# A nanobody interface with a Roseburia cupin

The target was a cupin from Roseburia, possibly a single domain of the protein.

Target sequence: MSTLKNLPTEKAQPLDHLIDIREHQVVSMSLSNSDHVRMTMLAFADGEDVREEEYPGDTMYVLLDGEAYIYTKDQNYLLQKGETLMIPEGISHGVKGNGAFKLMQITVTG

Starting nanobody, numbered sequentially along the chain: EVQLQASGGGFVQPGGSLRLSCAASGSLSDFLAVGWFRQAPGKEREFVSAIYTVGSDKSYYADSVKGRFTISRDNSKNTVYLQMNSLRAEDTATYYCAPSLVGLHPKFFTYWGQGTQVTVSS

A model of the two together, with the target as the first chain:
Amino acid sequence: MSTLKNLPTEKAQPLDHLIDIREHQVVSMSLSNSDHVRMTMLAFADGEDVREEEYPGDTMYVLLDGEAYIYTKDQNYLLQKGETLMIPEGISHGVKGNGAFKLMQITVTG
Amino acid sequence: EVQLQASGGGFVQPGGSLRLSCAASGSLSDFLAVGWFRQAPGKEREFVSAIYTVGSDKSYYADSVKGRFTISRDNSKNTVYLQMNSLRAEDTATYYCAPSLVGLHPKFFTYWGQGTQVTVSS
Repeated sequence: MSTLKNLPTEKAQPLDHLIDIREHQVVSMSLSNSDHVRMTMLAFADGEDVREEEYPGDTMYVLLDGEAYIYTKDQNYLLQKGETLMIPEGISHGVKGNGAFKLMQITVTG
Repeated sequence: EVQLQASGGGFVQPGGSLRLSCAASGSLSDFLAVGWFRQAPGKEREFVSAIYTVGSDKSYYADSVKGRFTISRDNSKNTVYLQMNSLRAEDTATYYCAPSLVGLHPKFFTYWGQGTQVTVSS
């Protein structure tokens, strides 16, 4: 059983083509089968967000399409396509868009 | 596809206790979190409790159940539990469990299965 899933194995594809934005929702797709690493692709319609939460491990973001902010109590970080940011465990953060966007979220636990 | 199934409901007197189970057909680590929700006849579905299913088992509760209900998980059995103590008539509802891949806000819990009925009456 592979520890990664829902990823191409026979022909390379642009990563952001694996998930589509849907109106009025947040679409999610798990890329991992592991107790220690969660990899999830997310597609946010314009106006959708995730409020501040304390995730269960160090969390890395890669912006795949559009523009988004990662925000904490003290900081607001604009990410553009191809940019990355890591938020350490213990720091609550949220995600909101400047329009619709796609990102990959990777949380490492343990 | 990993599915969640709620069970363990029943009839209980006020002040009594009941433990609900939310069994996954595969690994709980497929999800970020599992949440419990309930719906009484003629009312909207309301959040009860949620727990992260990877990493630390940090948990959250609605104010109406805090101190009386305890959510827990056993990843070796791919099961989330809701221990309900000091039950009251207003706890009567169908209880559902659902996963989230995104966050703990109720809007992110989808793929509702069948619920389990809890009835609290004298």

All structures and binding changes described here came from a computational model that assessed predicted interfaces, and none was measured.

## The nanobody's binding loops

The swap L32->I, in the binder's CDR1, lowered computed binding relative to the parent, the best design so far and at this stage the starting nanobody. Isoleucine kept the hydrophobic character but branched closer to the backbone. Neither design could be placed reliably on the target, so no contact accounted for the difference.

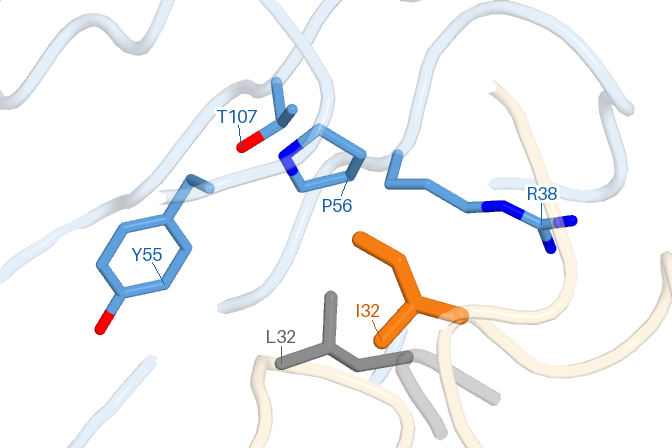
L32->I near target R38, Y55, P56 and T107, with the old side chain in gray, the new one in orange and target residues in blue. Here and below, any dashes link polar atoms that lie close in one sampled model; the discussion ignores those that don't recur across predictions.

With Y52->D in CDR2, predicted affinity fell. An aromatic ring gave way to a short, negatively charged side chain, and the binding position remained uncertain.

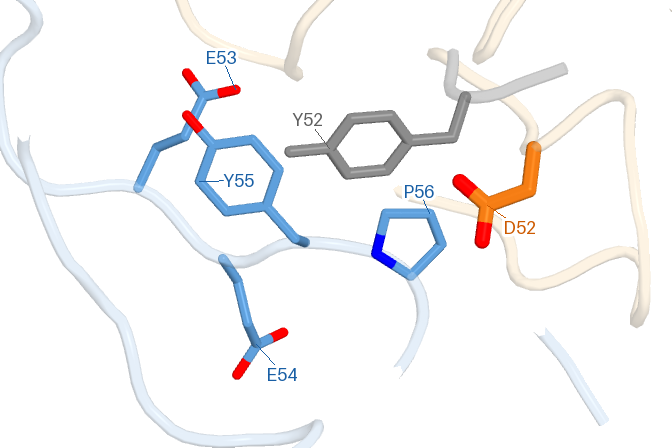
Y52->D beside target E53, E54, Y55 and P56.

The CDR1 variant L32->Y was expected to be a weaker binder. Tyrosine added bulk and a hydroxyl group, but without a dependable pose their effect could not be traced.

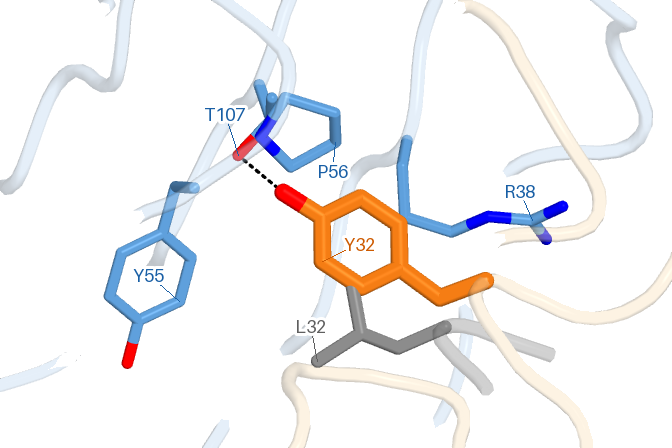
L32->Y near target R38, Y55, P56 and T107.

In CDR3, K107->N was predicted to be damaging. It replaced a long, positive side chain with a short, neutral amide, and the complex stayed poorly defined.

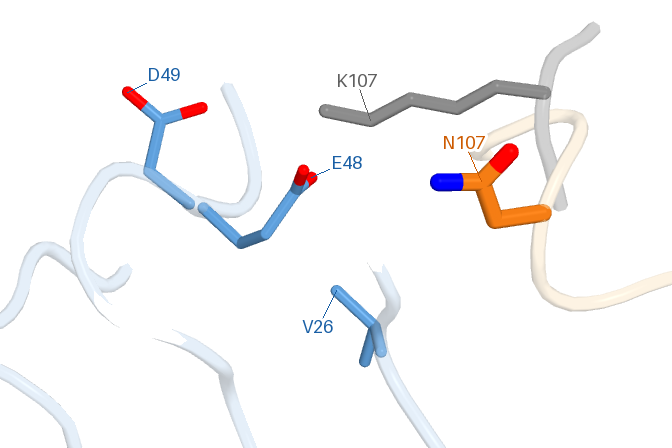
K107->N near target V26, E48 and D49.

For A33->G in CDR1, computed binding went down. Losing the methyl group may have loosened the backbone, although the uncertain structures could not confirm this.

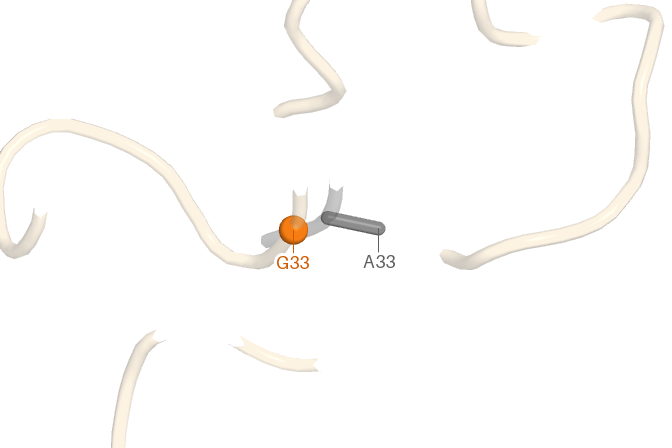
A33->G, with no target residue close enough to be drawn.

The paired swaps F31->I + L104->K gave a lower predicted affinity. CDR1 lost an aromatic ring while CDR3 gained a positive charge. Their effects could not be separated, and no trustworthy placement emerged.

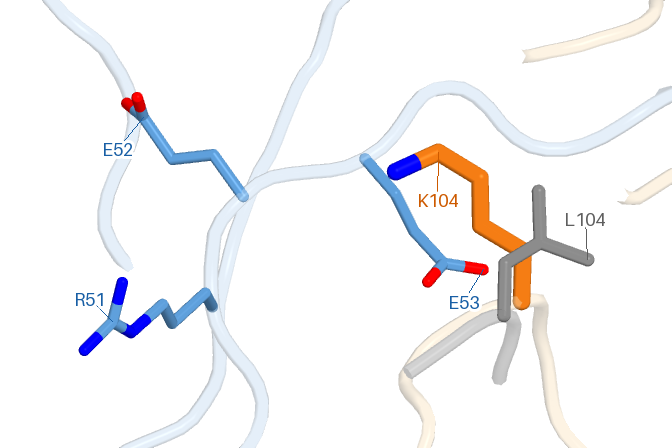
L104->K near target R51, E52 and E53.

On its own, F31->H was expected to weaken binding. This CDR1 position kept a ring, now smaller and more polar, but there were again no reliable contacts to interpret.

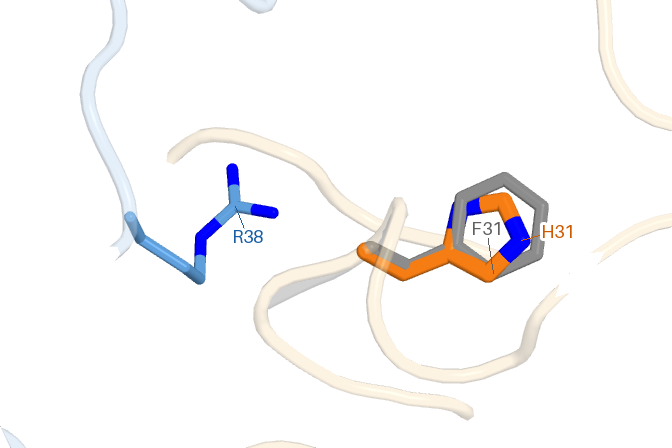
F31->H near target R38.

Predicted affinity fell with Y52->R in CDR2, and the pose was still unresolved. Neither a negative nor a positive side chain had suited this position in the starting nanobody.

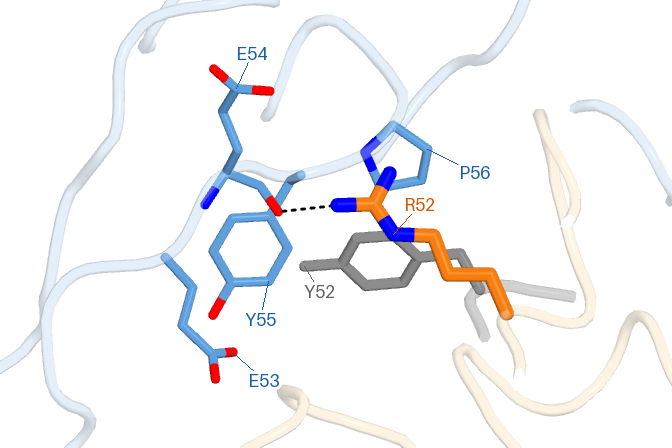
Y52->R beside target E53, E54, Y55 and P56.

The CDR1 swap D30->I was predicted to be tolerated, with about the same computed binding. Because neither structure was dependable, this said little about the value of the lost charge. The starting sequence remained the parent.

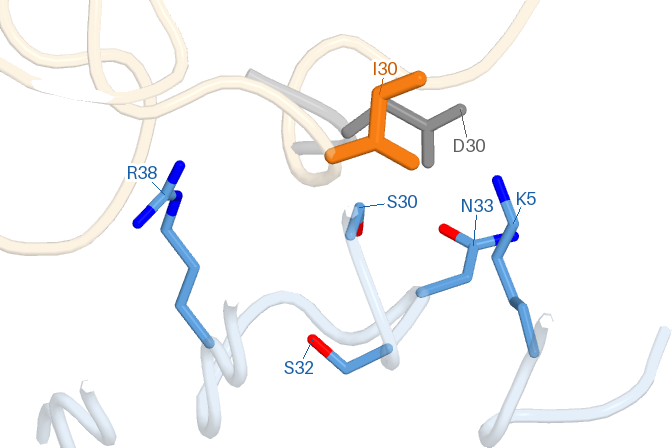
D30->I near target K5, S30, S32, N33 and R38.

## CDR2, CDR3 and the surface around target P56

With V54->M in CDR2, predicted affinity rose sharply, and the variant became the parent. The valine design had lacked a defined position, whereas the methionine now lay against target H36, V37, R38, P56 and T109, a patch where strand and loop residues met. Methionine is longer and more flexible than valine, so it probably reached nonpolar surface that valine could not, helping to anchor the nanobody.

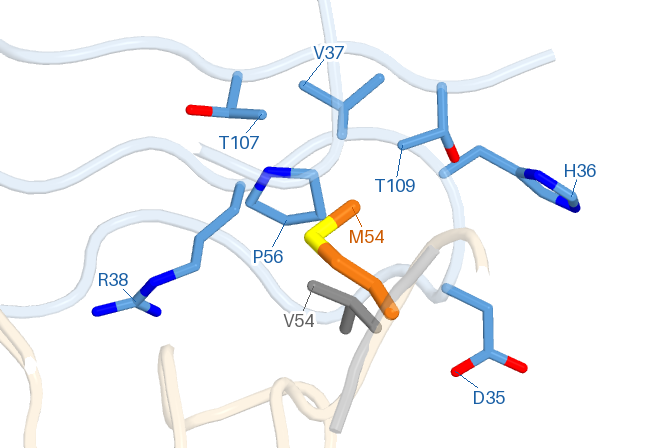
V54->M among target D35, H36, V37, R38, P56, T107 and T109.

The CDR3 variant L104->D was expected to be a far weaker binder. In the parent, L104 rested against target E53 and hydrogen-bonded to it through the binder's backbone. With aspartate, the nanobody could no longer be positioned reliably. The swap removed a hydrophobic side chain and probably brought two negative charges together. The earlier lysine had also accompanied a predicted loss, though it was paired with another swap.

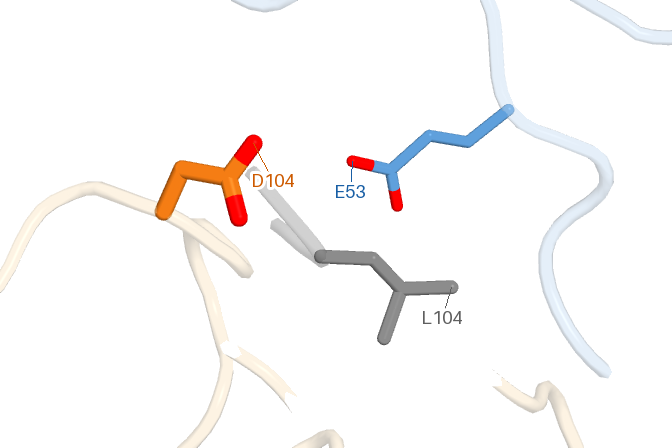
L104->D beside target E53, with the variant laid onto the earlier design's pose.

Y52->H, in CDR2, was predicted to be advantageous and was carried forward. The tyrosine had hydrogen-bonded to target E53 and to the backbone of target E54, while leaning on target P56. Histidine gave up the bond to E53, kept the other interactions and added contact with target Y55. Binder L32 also settled against target P56.

A compact ring may therefore have let CDR2 and CDR1 sit more closely on this target loop. A preference for a polar ring would also fit the predicted losses with aspartate and arginine, although those were tested in the starting background.

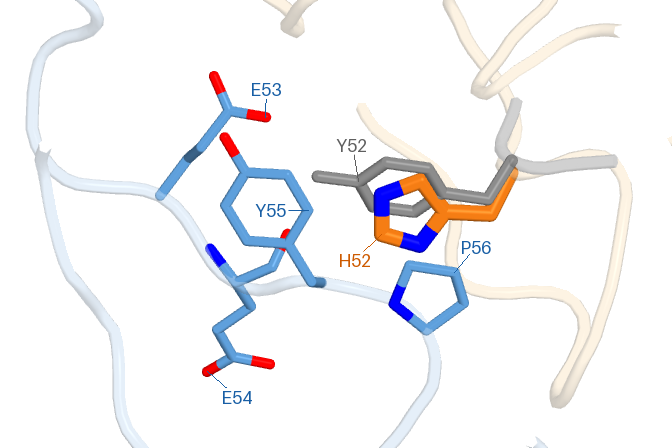
Y52->H beside target E53, E54, Y55 and P56.

## CDR1 and the neighbouring loops

Computed binding dropped steeply with S29->K + G103->R. In the parent, S29 of CDR1 formed hydrogen bonds to target D35 and the backbone of target S34, while G103 of CDR3 only grazed target E53. The variant had no well-defined pose. Both swaps put positive charge near an acidic target residue, but both also put a long side chain where a very small one had been. Crowding or the loss of the serine's bonds may have outweighed any attraction, and neither swap could be blamed individually.

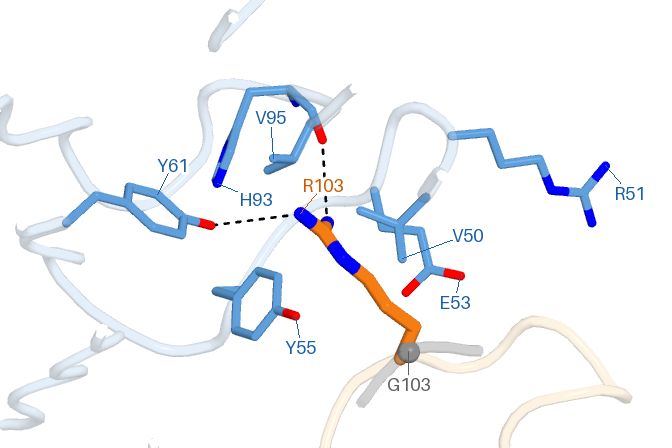
G103->R near target V50, R51, E53, Y55, Y61, H93 and V95.

S27->Y in CDR1 left predicted affinity essentially unchanged, and the parent was retained. The serine had only brushed target N33, whereas the tyrosine lay firmly against it. There was evidently room for a ring, but more contact with this polar loop residue brought no clear computed benefit.

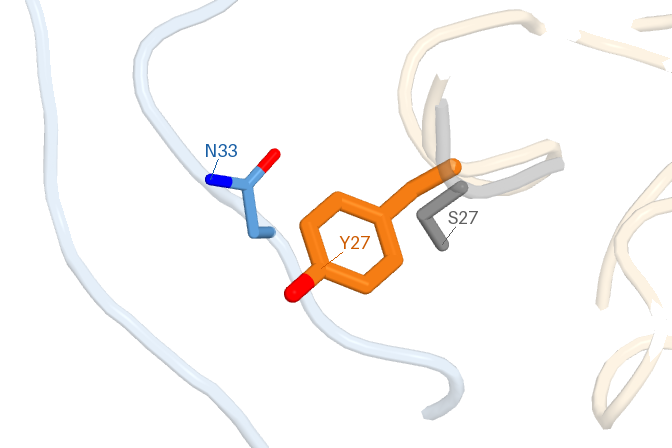
S27->Y beside target N33.

The CDR2 swap G55->M was predicted to be severely damaging. The glycine had made slight contact with target P56 and T109, and the methionine variant lost its reliable placement. Binder M54 already occupied this patch, so a second long side chain may have had nowhere to go. The loop may also have needed a backbone shape that glycine adopts more easily than other residues.

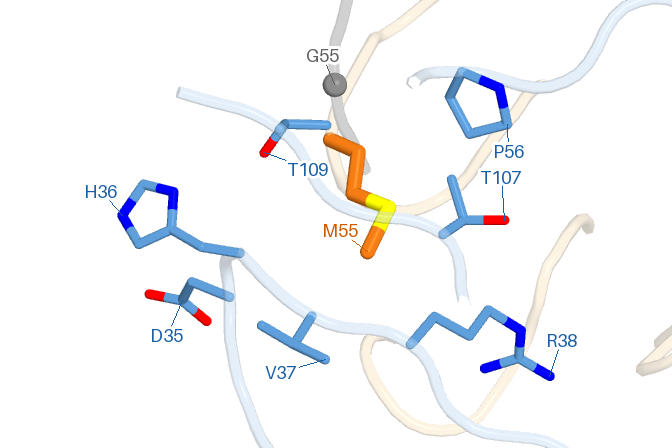
G55->M near target D35, H36, V37, R38, P56, T107 and T109.

With A33->L in CDR1, computed binding went up, and this variant became the parent. Alanine had made no consistent contact with the target, and leucine only just reached target E53. Meanwhile, binder L104 stopped packing against that glutamate. These contacts did not explain the gain. Since glycine had been unfavorable here, a larger hydrophobic side chain may have supported the nanobody's own loops.

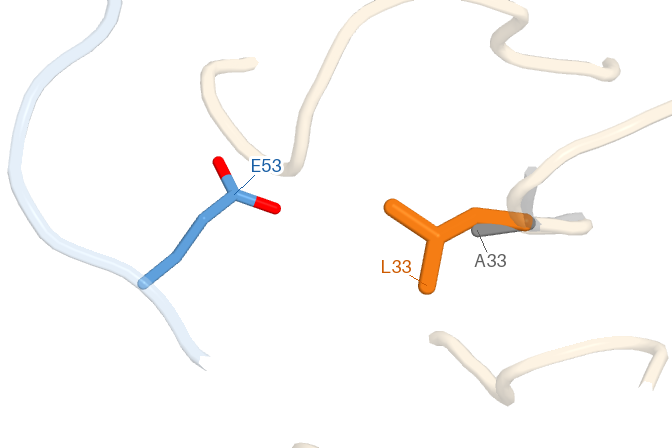
A33->L near target E53.

The variant S27->Y + L101->S was expected to be a stronger binder, and both swaps were kept. In CDR1, the serine's light touch on target N33 and D35 gave way to a tyrosine spread across target N33, S34 and D35. In CDR3, S101 lost the leucine's contact with target S28 but preserved the hydrogen bond from its own backbone to target R38.

Elsewhere, binder D30 gained a hydrogen bond to target S30, and binder H52 came to rest against target E54. Binder S29 lost its bond to target D35, and binder M54 lost contact with the same residue. The smaller side chain at 101 may have allowed the interface to resettle. However, S27->Y had been neutral only in a parent lacking A33->L, and L101->S was never tested alone, so the predicted gain belonged to the pair.

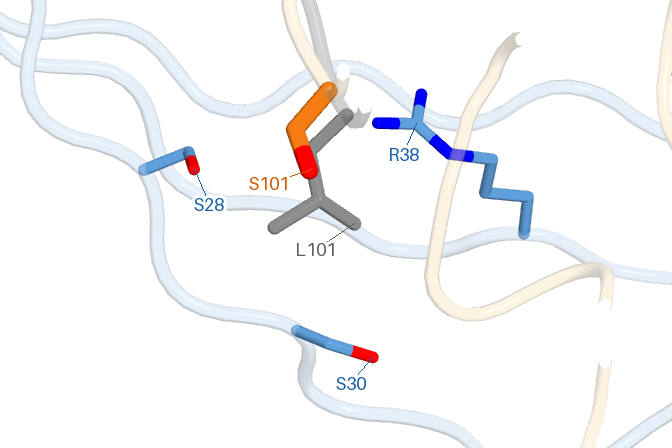
L101->S near target S28, S30 and R38.

## The assembled interface

The best design overall carried S27->Y + A33->L + Y52->H + V54->M + L101->S. It was expected to be a far stronger binder than the starting nanobody, and its interface was predicted with confidence.

Final sequence: EVQLQASGGGFVQPGGSLRLSCAASGYLSDFLLVGWFRQAPGKEREFVSAIHTMGSDKSYYADSVKGRFTISRDNSKNTVYLQMNSLRAEDTATYYCAPSSVGLHPKFFTYWGQGTQVTVSS

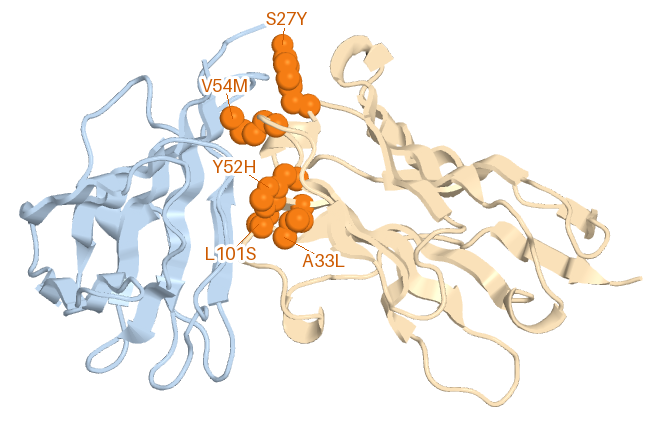
The whole final complex, with the target in pale blue, the binder in pale orange and side chains that differ from the start as orange spheres.

## What the target wants from a binder

The predictions favored a long, flexible hydrophobic side chain at binder position 54, covering target H36, V37, R38, P56 and T109, with glycine beside it at 55. They favored a compact polar ring at 52, which lay along target E54, Y55 and P56 and hydrogen-bonded to the E54 backbone. Leucine was preferred at binder 32, against target Y55 and P56, and at 33, where its role seemed indirect.

Hydrogen bonds ran from the backbones of binder F31 and S101 to target R38, from the backbone of binder L104 to target E53, and from binder S29 to the backbone of target S34. Tyrosine at binder 27, covering target N33 to D35, was favored together with serine at 101.

The final model also paired binder D30, K58 and K107 in salt bridges with target K5, E54 and E48, respectively. Binder V102 and F108 supplied nonpolar contact with target V26, and F108 also met target V50. Support for these positions was thinner: K58, V102 and F108 were never varied, and D30 and K107 were changed only before a reliable pose existed.

The predictions argued most strongly against an acidic residue at binder 104, a bulky one at 55, and long basic side chains introduced together at 29 and 103. They also disfavored aspartate or arginine at 52, histidine at 31, glycine at 33 and asparagine at 107, although these results came from uncertain complexes.